# Editing a nanobody against a response regulator receiver

The target is a response regulator receiver from Pseudodesulfovibrio: MKILLVDDEVELVSAMAERLQLRGYDADWTDSGDDALVMARTCSYDLAVLDIRMPKISGLELKRRLFELCPSMKFIFLSGQGSESDFKEGCAGGVCYLIKPIRIEDLVARIEEDATHGGDQ

The starting binder is a 125-residue nanobody: QVQLVESGGGSVQAGGSLRLSCAASGSVSRLKQFGWFRQAPGKEREGVAALNSVLGSTYYADSVKGRFTVSLDNAKNTVYLQMNSLKPEDTALYYCAAANGVSRNTLNELIYRYWGQGTQVTVSA

Computed backbone of the complex, before any changes:
């Protein structure tokens, strides 16, 4: 499983990627939606972990573009408290959500849940 | 894992040139961005140059722009720093760094997960 993390908060996203790698995951990161699309052109990523709120492109719009590019890709969204009131932690309709601040254990649990259940779109 | 080993450091007179090499080994297929950093005695470490291997773009600190060139040889998994028109203020321990991700804030050392041990560059007046 290869994972792409996208979040404009560089210290947080690079730390999350490092923590995943220490746990044996193949994880890359970027702080830019445009760069995420370039990195994903080969469709080598199985899962994208996307921050919903980013300066130039929302994680929801980024998911739409990534899915058009790589229809087999699965998604986990990271949501800030009080900023995306329509979503709770968990998986609904084949899309998984986590509320910031993110504990690495919760992220790992979501990743393993996606891997064992497959992707509902 | 990834290992980075710098070489090519040494002493040179002002106006001279040096070429630093950074050989990457291990799980190198994950490396997406490379940076060169330097630390002079008594100063904070600073970013010098960076290369984004996904986009092929390069970035330079203002202090070295036009004098230094970063490049990548994918076949050898080696990053180079060509340093021309060297000045005494370029004297520092030079570090190679690599990231398994891509950031437009290219000279921020926090984006780089893997680091070499450094190679000394000394420029005489």
């Amino acid at each position: 499983m290869k994972i792409l993390l996208v979040d404009d908060e560089v210290e947080l996203v690079s730390a999350m990627a490092e923590r995943l790698q220490l746990r044996g995951y193949d994880a890359d990161w970027t702080d830019s939606g445009d760069d995420a699309l370039v990195m994903a052109r080969t469709c080598s990523y199985d899962l994208a972990v996307l921050d919903i709120r980013m300066p130039k492109i929302s994680g929801l719009e980024l998911k739409r573009r990534l899915f058009e590019l790589c229809p087999s890709m699965k998604f986990i969204f990271l949501s800030g408290q009080g900023s995306e009131s329509d979503f709770k932690e968990g998986c609904a309709g084949g899309v998984c959500y986590l509320i910031k601040p993110i504990r690495i254990e919760d992220l790992v649990a979501r990743i393993e849940e996606d891997a064992t259940h497959g992707g509902d779109q | 894992q990834v290992q980075l080993v710098e070489s090519g450091g040494g002493s040179v007179q002002a106006g001279g040139s040096l070429r630093l090499s950074c050989a990457a080994s291990g799980s190198v297929s994950r490396l997406k961005q490379f940076g060169w950093f330097r630390q002079a005695p008594g100063k904070e470490r600073e970013g010098v140059a960076a290369l984004n291997s996904v986009l092929g773009s390069t970035y330079y600190a203002d202090s070295v722009k036009g004098r230094f060139t970063v490049s990548l040889d994918n076949a050898k998994n080696t990053v180079y720093l060509q340093m021309n028109s060297l000045k005494p203020e370029d004297t520092a321990l030079y570090y190679c760094a690599a990231a398994n991700g891509v950031s437009r804030n290219t000279l921020n050392e926090l984006i780089y997960r893997y680091w070499g041990q450094g190679t000394q560059v000394t420029v005489s007046a």

The site centres on the target's strand from Ala27 to Thr30, the adjoining Asp31 and the flanking helices. The binder's CDR3 loop pairs with this strand, backbone to backbone, while CDR1 meets its acidic side chains and CDR2 rests against target Val38 and Met39.

All structures and binding changes here are computed predictions, not observations. Numbering runs sequentially along each chain, without an antibody scheme. Each design is made from the best so far, called the template. Edited residues always belong to the binder, and the partners they touch to the target.

## Asn105Arg + Asn108Leu

In CDR3, Asn105 has no stable partner and Asn108 grazes Val10. On a budget that covers only improvements, does this design qualify?

It qualifies: predicted binding goes up, and it becomes the template. Arg105 forms a salt bridge with Asp31 and a hydrogen bond to the Asp8 backbone, while Leu108 makes no lasting contact. Binder Arg113 also gains a salt bridge with Glu18. Positive charge beside acidic loops plausibly helps, though neither edit is tested alone.

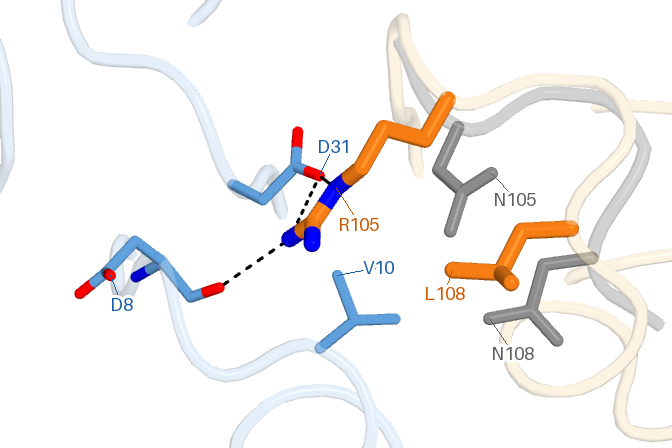
Asn105Arg + Asn108Leu, with old side chains in gray, new ones in orange and target Asp8, Val10 and Asp31 in blue. In every panel, a dashed line is a polar contact in that particular model; some don't hold up in repeat predictions, and the text doesn't count them.

## Arg30Ser + Leu55Ser + Asn100Ser

Arg30 in CDR1 lies against Gln21, Leu55 in CDR2 against Val38, and Asn100 in CDR3 hydrogen-bonds to Gln21 and Trp29. Where does this design stand relative to the template?

It is predicted to be ahead, and all three serines carry forward. Ser30 brushes Asp28, Ser55 has no regular partner, and Ser100 keeps the bond to Gln21. Smaller side chains may let the loops settle, but the contacts alone do not explain the gain.

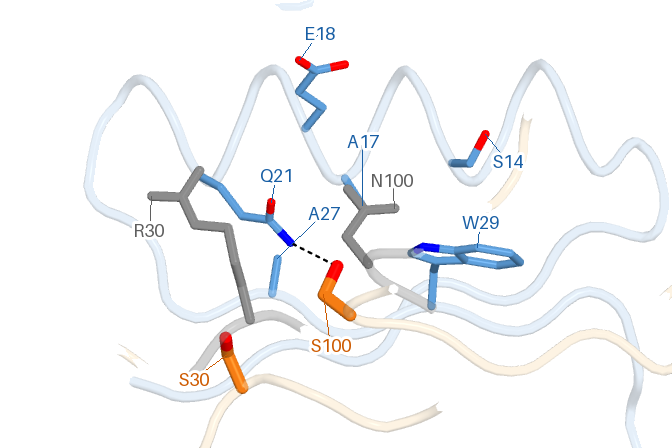
Asn100Ser and Arg30Ser, with target residues including Gln21, Ala27 and Trp29.

## Leu31Ile + Thr106Pro + Glu109Pro

Leu31 in CDR1 and Thr106 and Glu109 in CDR3 have no consistent hold on the target. Compared with the template, has binding improved?

Yes, computed binding has improved, making this the new template. The new residues make no lasting contacts either. Binder Arg104 gains a backbone hydrogen bond to Asp31 and loses its salt bridge with Asp35, while binder Leu110 comes off Val10. The prolines may stiffen CDR3 in a useful shape, and removing a glutamate may suit this acidic site.

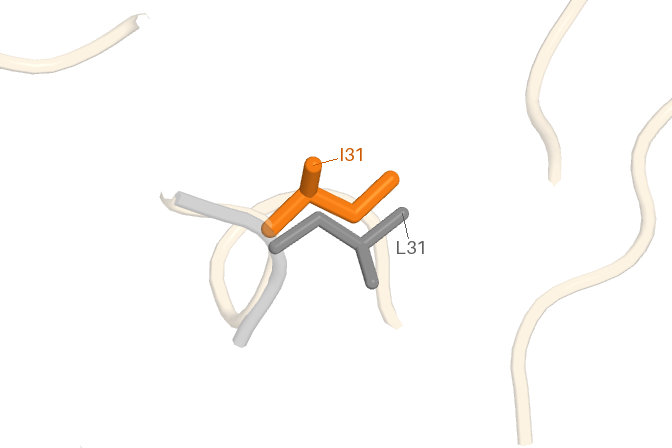
Leu31Ile, with no target residue near enough to draw.

## Ser100Ala + Arg104Lys + Arg113Asn

In CDR3, Ser100 and Arg113 both hydrogen-bond to Gln21. The backbone of Ser100 also bonds to Trp29, and that of Arg104 to Asp31. Do these edits improve or worsen binding?

They worsen it greatly in the prediction. The backbone bonds survive, and Lys104 adds packing against Ser32 and salt bridges with Asp34 and Asp35. However, Ala100 has no hydroxyl to offer Gln21, and Asn113 only skims Glu18 and Gln21. Losing the bonds to Gln21 probably outweighs the new charge pairs.

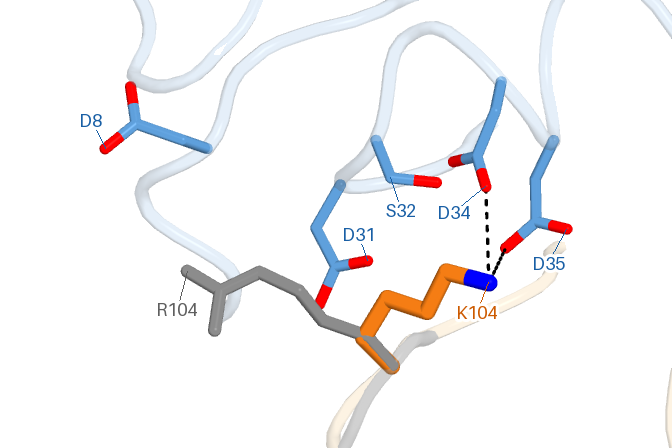
Arg104Lys, with target Asp31, Ser32, Asp34 and Asp35.

## Val54Ile + Ser103Gly + Ile111Val

Val54 in CDR2 sits against Val38 and Met39. In CDR3, Ser103 and Ile111 lean on Trp29, and Ser103 hydrogen-bonds to Asp31. If only improvements are worth making, does this design qualify?

It does not; predicted binding falls steeply. Ile54 keeps only Met39, Val111 still meets Trp29, and Gly103 hardly reaches Trp29 or Asp31. Removing the serine's packing and hydrogen bond is a likely cost, though the other edits may contribute.

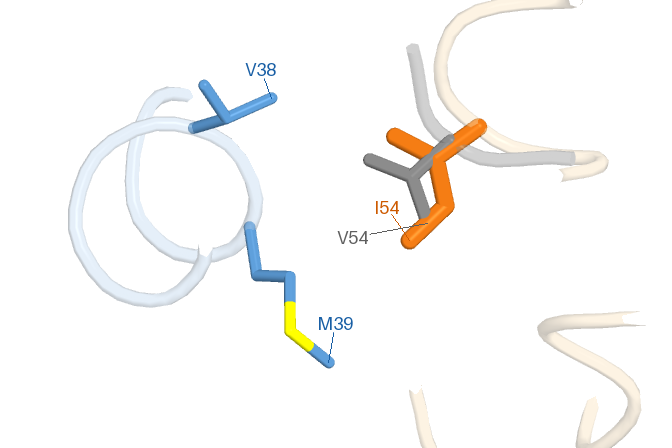
Val54Ile beside target Val38 and Met39.

## Ser30His + Ser100Asp + Ser103Ala

Ser30 brushes Asp28, Ser100 bonds to Gln21 and the Trp29 backbone, and Ser103 engages Trp29 and Asp31. Where does this design stand against the template?

It is predicted to fall far behind, with no reliable placement on the target from which to read contacts. Possibly Asp100 brings unwelcome negative charge toward target Asp28, while Ala103 lacks the hydroxyl that serves Asp31.

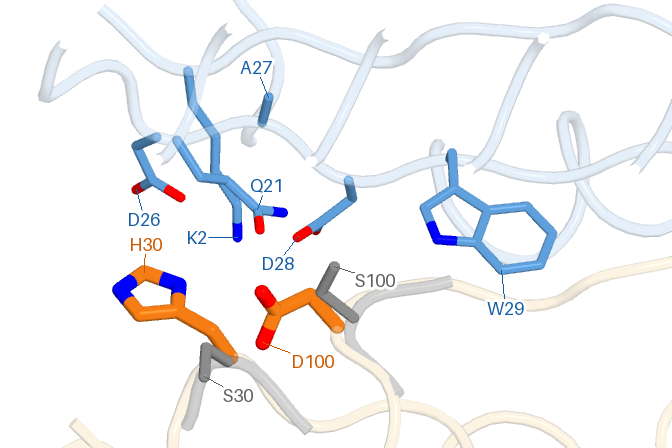
Ser100Asp and Ser30His laid onto the template's pose, with target Gln21, Asp26, Asp28 and Trp29.

## Phe34Tyr + Ala99Val

Neither Phe34 in CDR1 nor Ala99 in CDR3 has a regular partner. Does this design bind better than the template?

No, modelled binding is on a par, and the template stays. Tyr34 remains out of steady contact, while Val99 reaches Trp29. Extra hydrophobic contact with that ring does not appear to guarantee a gain.

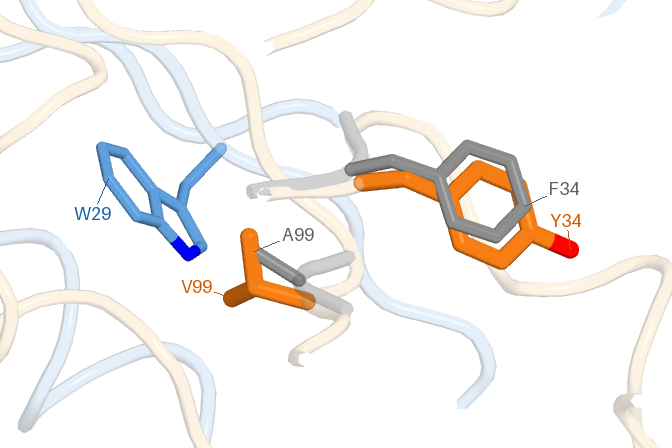
Ala99Val and Phe34Tyr, with target Trp29.

## Ser103His + Arg105Val + Ile111Glu

Ser103 and Ile111 rest on Trp29, with Ser103 also bonded to Asp31. In this template, Arg105 only grazes Val10 and Asp31. Do the edits help or hurt binding?

They are predicted to hurt it badly, and no trustworthy bound arrangement emerges. Histidine may be too bulky for the serine's place, and glutamate would put a charge where a hydrocarbon side chain covers Trp29.

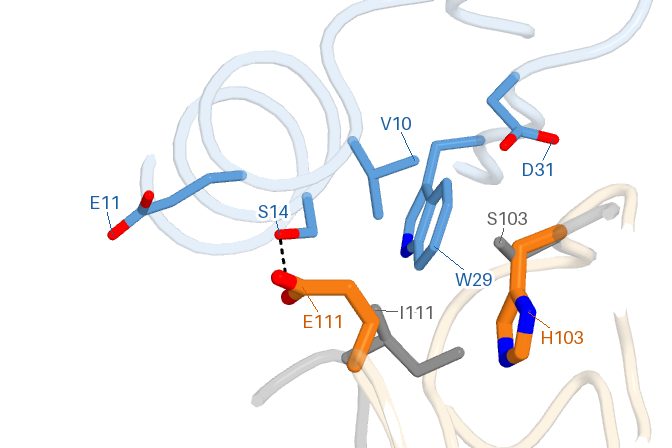
Ile111Glu and Ser103His, with target Val10, Glu11, Trp29 and Asp31.

## Val54Lys + Ser100Leu

Val54 nestles against Val38 and Met39, and Ser100 bonds to Gln21 and the Trp29 backbone. Does this design earn a place in a budget reserved for gains?

It does not; expected binding drops sharply. Lys54 finds no stable partner, and Leu100 merely skims Gln21, Asp28 and Trp29. A charged side chain seems ill suited to the hydrophobic helix patch, and leucine's bulk may push the paired backbones apart.

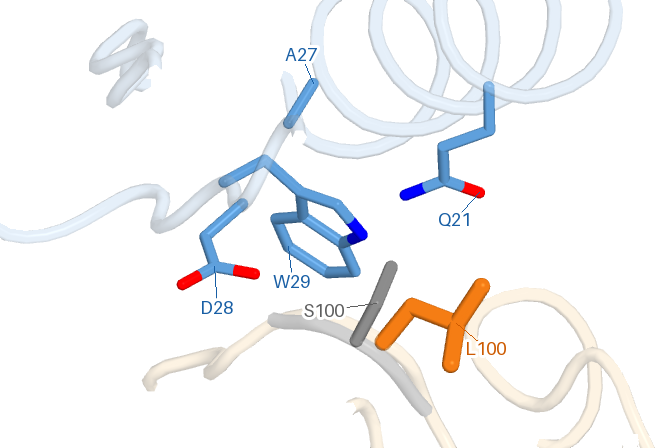
Ser100Leu, with target Gln21, Ala27, Asp28 and Trp29.

## Phe34Tyr + Ser53Ala

Phe34 in CDR1 and Ser53 in CDR2 make no lasting contact. How does this design place relative to the template?

It is level in predicted binding, so the template is kept. Neither Tyr34 nor Ala53 engages the target, which suggests that conservative edits are tolerated at these positions.

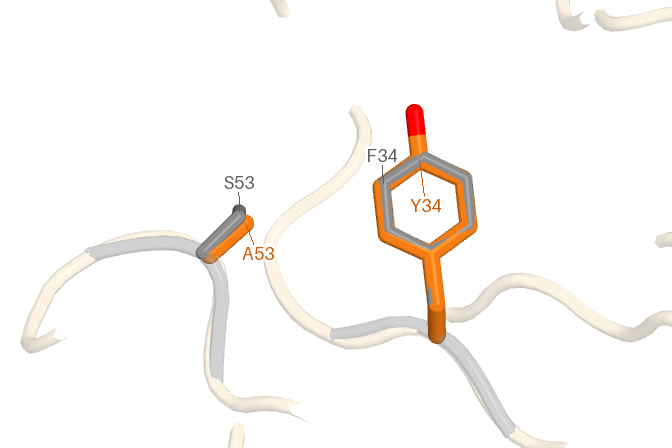
Phe34Tyr + Ser53Ala, with no target residue near enough to draw.

## Ser100Leu + Arg105Lys + Leu110Ile

Ser100 bonds to Gln21 and Trp29, Arg105 brushes Val10 and Asp31, and Leu110, also in CDR3, lies against Glu11. Has binding improved over the template?

No, computed binding has declined. Lys105 still brushes Asp31 and Ile110 still meets Glu11, but Leu100 again gives up the serine's hydrogen bonds for glancing contact. That makes position 100 the likeliest cause, although it is not edited alone.

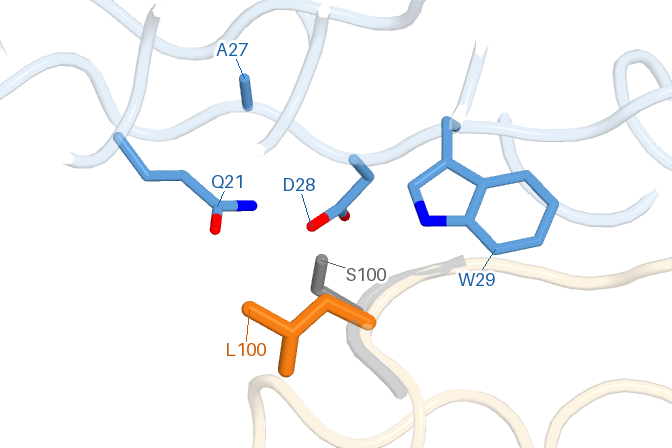
Ser100Leu near target Gln21 and the strand from Ala27 to Trp29.

## Gly101Ile + Leu110Ile + Arg113Trp

Gly101 in CDR3 lightly touches Trp29, Leu110 rests on Glu11, and Arg113 hydrogen-bonds to Gln21. Does this combination improve or worsen binding?

It worsens predicted binding by a wide margin and leaves the binder's position uncertain. Gly101 lies between residues that pair with the target's backbone, where a branched side chain may not fit. Trp113 may also forfeit the bond to Gln21.

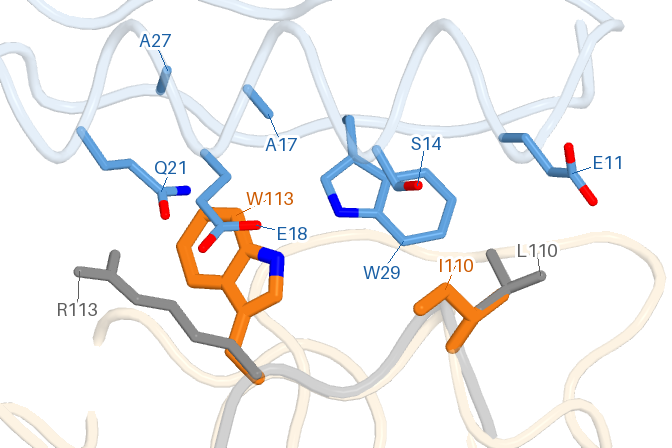
Leu110Ile and Arg113Trp laid onto the template's pose, with target Glu11, Glu18, Gln21 and Trp29.

## Gly101Arg + Arg104Phe + Leu110Ile

Gly101 grazes Trp29, the Arg104 backbone bonds to Asp31, and Leu110 contacts Glu11. With room only for stronger binders, does this design qualify?

It does not; modelled binding goes far down, and no dependable complex results. Crowding at position 101 is again plausible, and Phe104 would replace a positive charge with an oily ring near the target's aspartates.

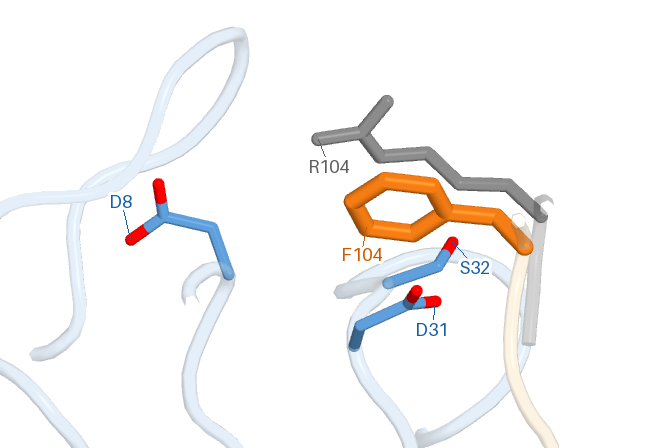
Arg104Phe laid onto the template's pose, with target Asp8, Asp31 and Ser32.

## Ala99Val + Gly101Tyr + Ser103Thr

Ala99 has no stable partner, Gly101 skims Trp29, and Ser103 holds Trp29 and Asp31. Where does this design stand beside the template?

It is far behind in the prediction, and it docks differently. Tyr101 lies against Thr30, Asp35 and Met39, Thr103 meets Asp28, and Val99 makes no lasting contact. The tyrosine may not fit the original arrangement, and its new contacts apparently fail to compensate.

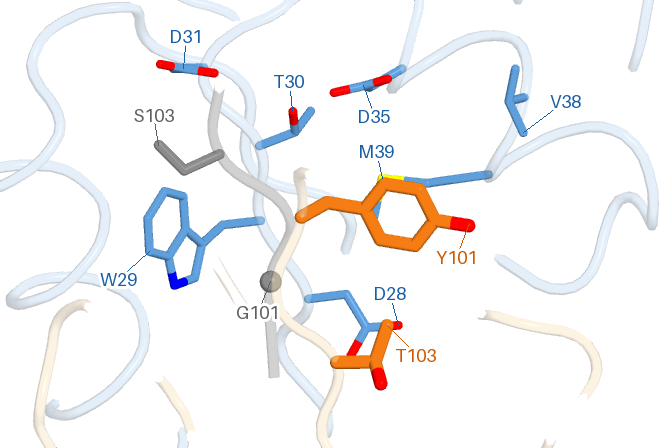
Gly101Tyr and Ser103Thr, with target residues including Asp28, Thr30, Asp35 and Met39.

## Lys32Leu + Val102His + Ser103Glu

Lys32 in CDR1 lies against Met39 and forms a salt bridge with Asp28, close to the like charge of target Lys2. Val102 bonds through its backbone to Trp29, Thr30 and Asp31, with its side chain against Asp35 and Met39. Ser103 engages Trp29 and Asp31. Is binding better than the template's?

No, predicted binding has declined severely, with no credible docking to inspect. Leu32 cannot form the salt bridge, His102 may crowd the helix, and Glu103 would likely repel Asp31.

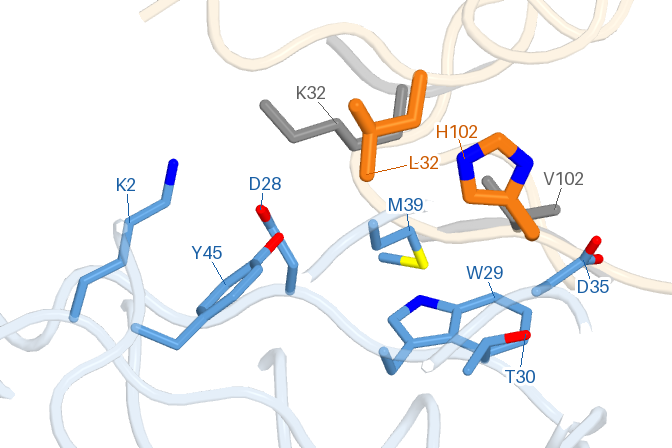
Val102His and Lys32Leu, with target residues including Lys2, Asp28, Asp35 and Met39.

## Val102Leu + Leu108Ile

Val102 pairs with the target's strand and presses against Asp35 and Met39, while Leu108 grazes Val10. Do these edits strengthen or weaken binding?

They are computed to weaken it. Both new residues keep the old contacts, and binder Ile111 gains Ser14, but binder Lys32 loses its packing against Asp28, as does binder Val54 against Met39. The longer Leu102 may nudge the neighbouring loops away.

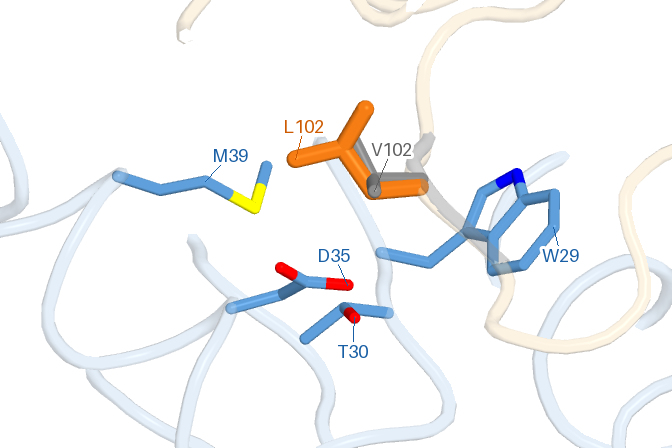
Val102Leu, with target Trp29, Thr30, Asp35 and Met39.

## Ala99Val + Gly101Lys + Ser103Ala

Ala99 lacks a regular partner, Gly101 brushes Trp29, and Ser103 rests on Trp29 while bonding to Asp31. If the budget stretches only to improvements, does this design qualify?

It does not; predicted binding drops a long way, and the binder cannot be placed with confidence. Since Val99 is tolerated in an earlier design, suspicion falls on added bulk at 101 and the missing hydroxyl at 103.

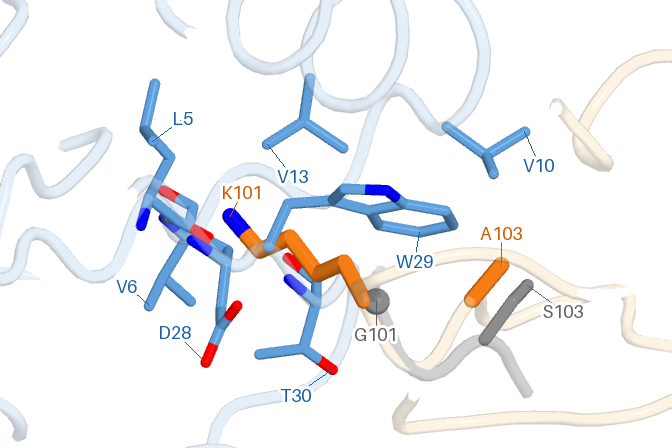
Ser103Ala and Gly101Lys laid onto the template's pose, with target Val10, Asp28, Trp29 and Thr30.

## The final design

The best design is the template completed by Leu31Ile + Thr106Pro + Glu109Pro, which also carries Asn105Arg + Asn108Leu and Arg30Ser + Leu55Ser + Asn100Ser. It is predicted to bind far better than the start, and its interface is modelled with confidence.

Its sequence is: QVQLVESGGGSVQAGGSLRLSCAASGSVSSIKQFGWFRQAPGKEREGVAALNSVSGSTYYADSVKGRFTVSLDNAKNTVYLQMNSLKPEDTALYYCAAASGVSRRPLLPLIYRYWGQGTQVTVSA

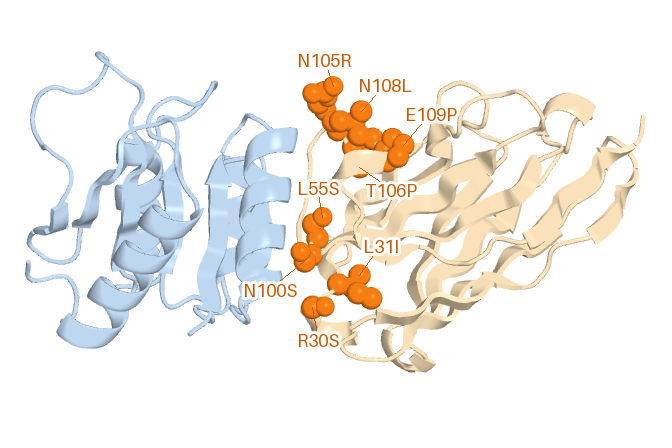
The whole final complex, with the target pale blue, the binder pale orange and side chains that differ from the start as orange spheres.

## What this target wants from a binder

The predictions favor a CDR3 whose backbone, at positions 100, 102 and 104, bonds along target Trp29 to Asp31. Compact residues suit this stretch: serine at 100 for Gln21, glycine at 101, valine at 102 against Asp35 and Met39, and serine at 103 for Trp29 and Asp31. Because edits always come in groups, these individual preferences are inferences.

Around that core, the favored binder has hydrophobic side chains at 54 for Val38 and Met39, at 110 against Glu11 and at 111 for Trp29. It keeps Lys32 paired with Asp28 and Arg113 bonded to Gln21, and its prolines at 106 and 109 may steady the loop.

The predictions argue against bulky side chains at binder positions 100 to 103, giving up either serine hydroxyl there, putting charges at 54 or 111, and adding acidic residues that face the target's aspartates. Extra contacts elsewhere do not appear to repay disturbing this core.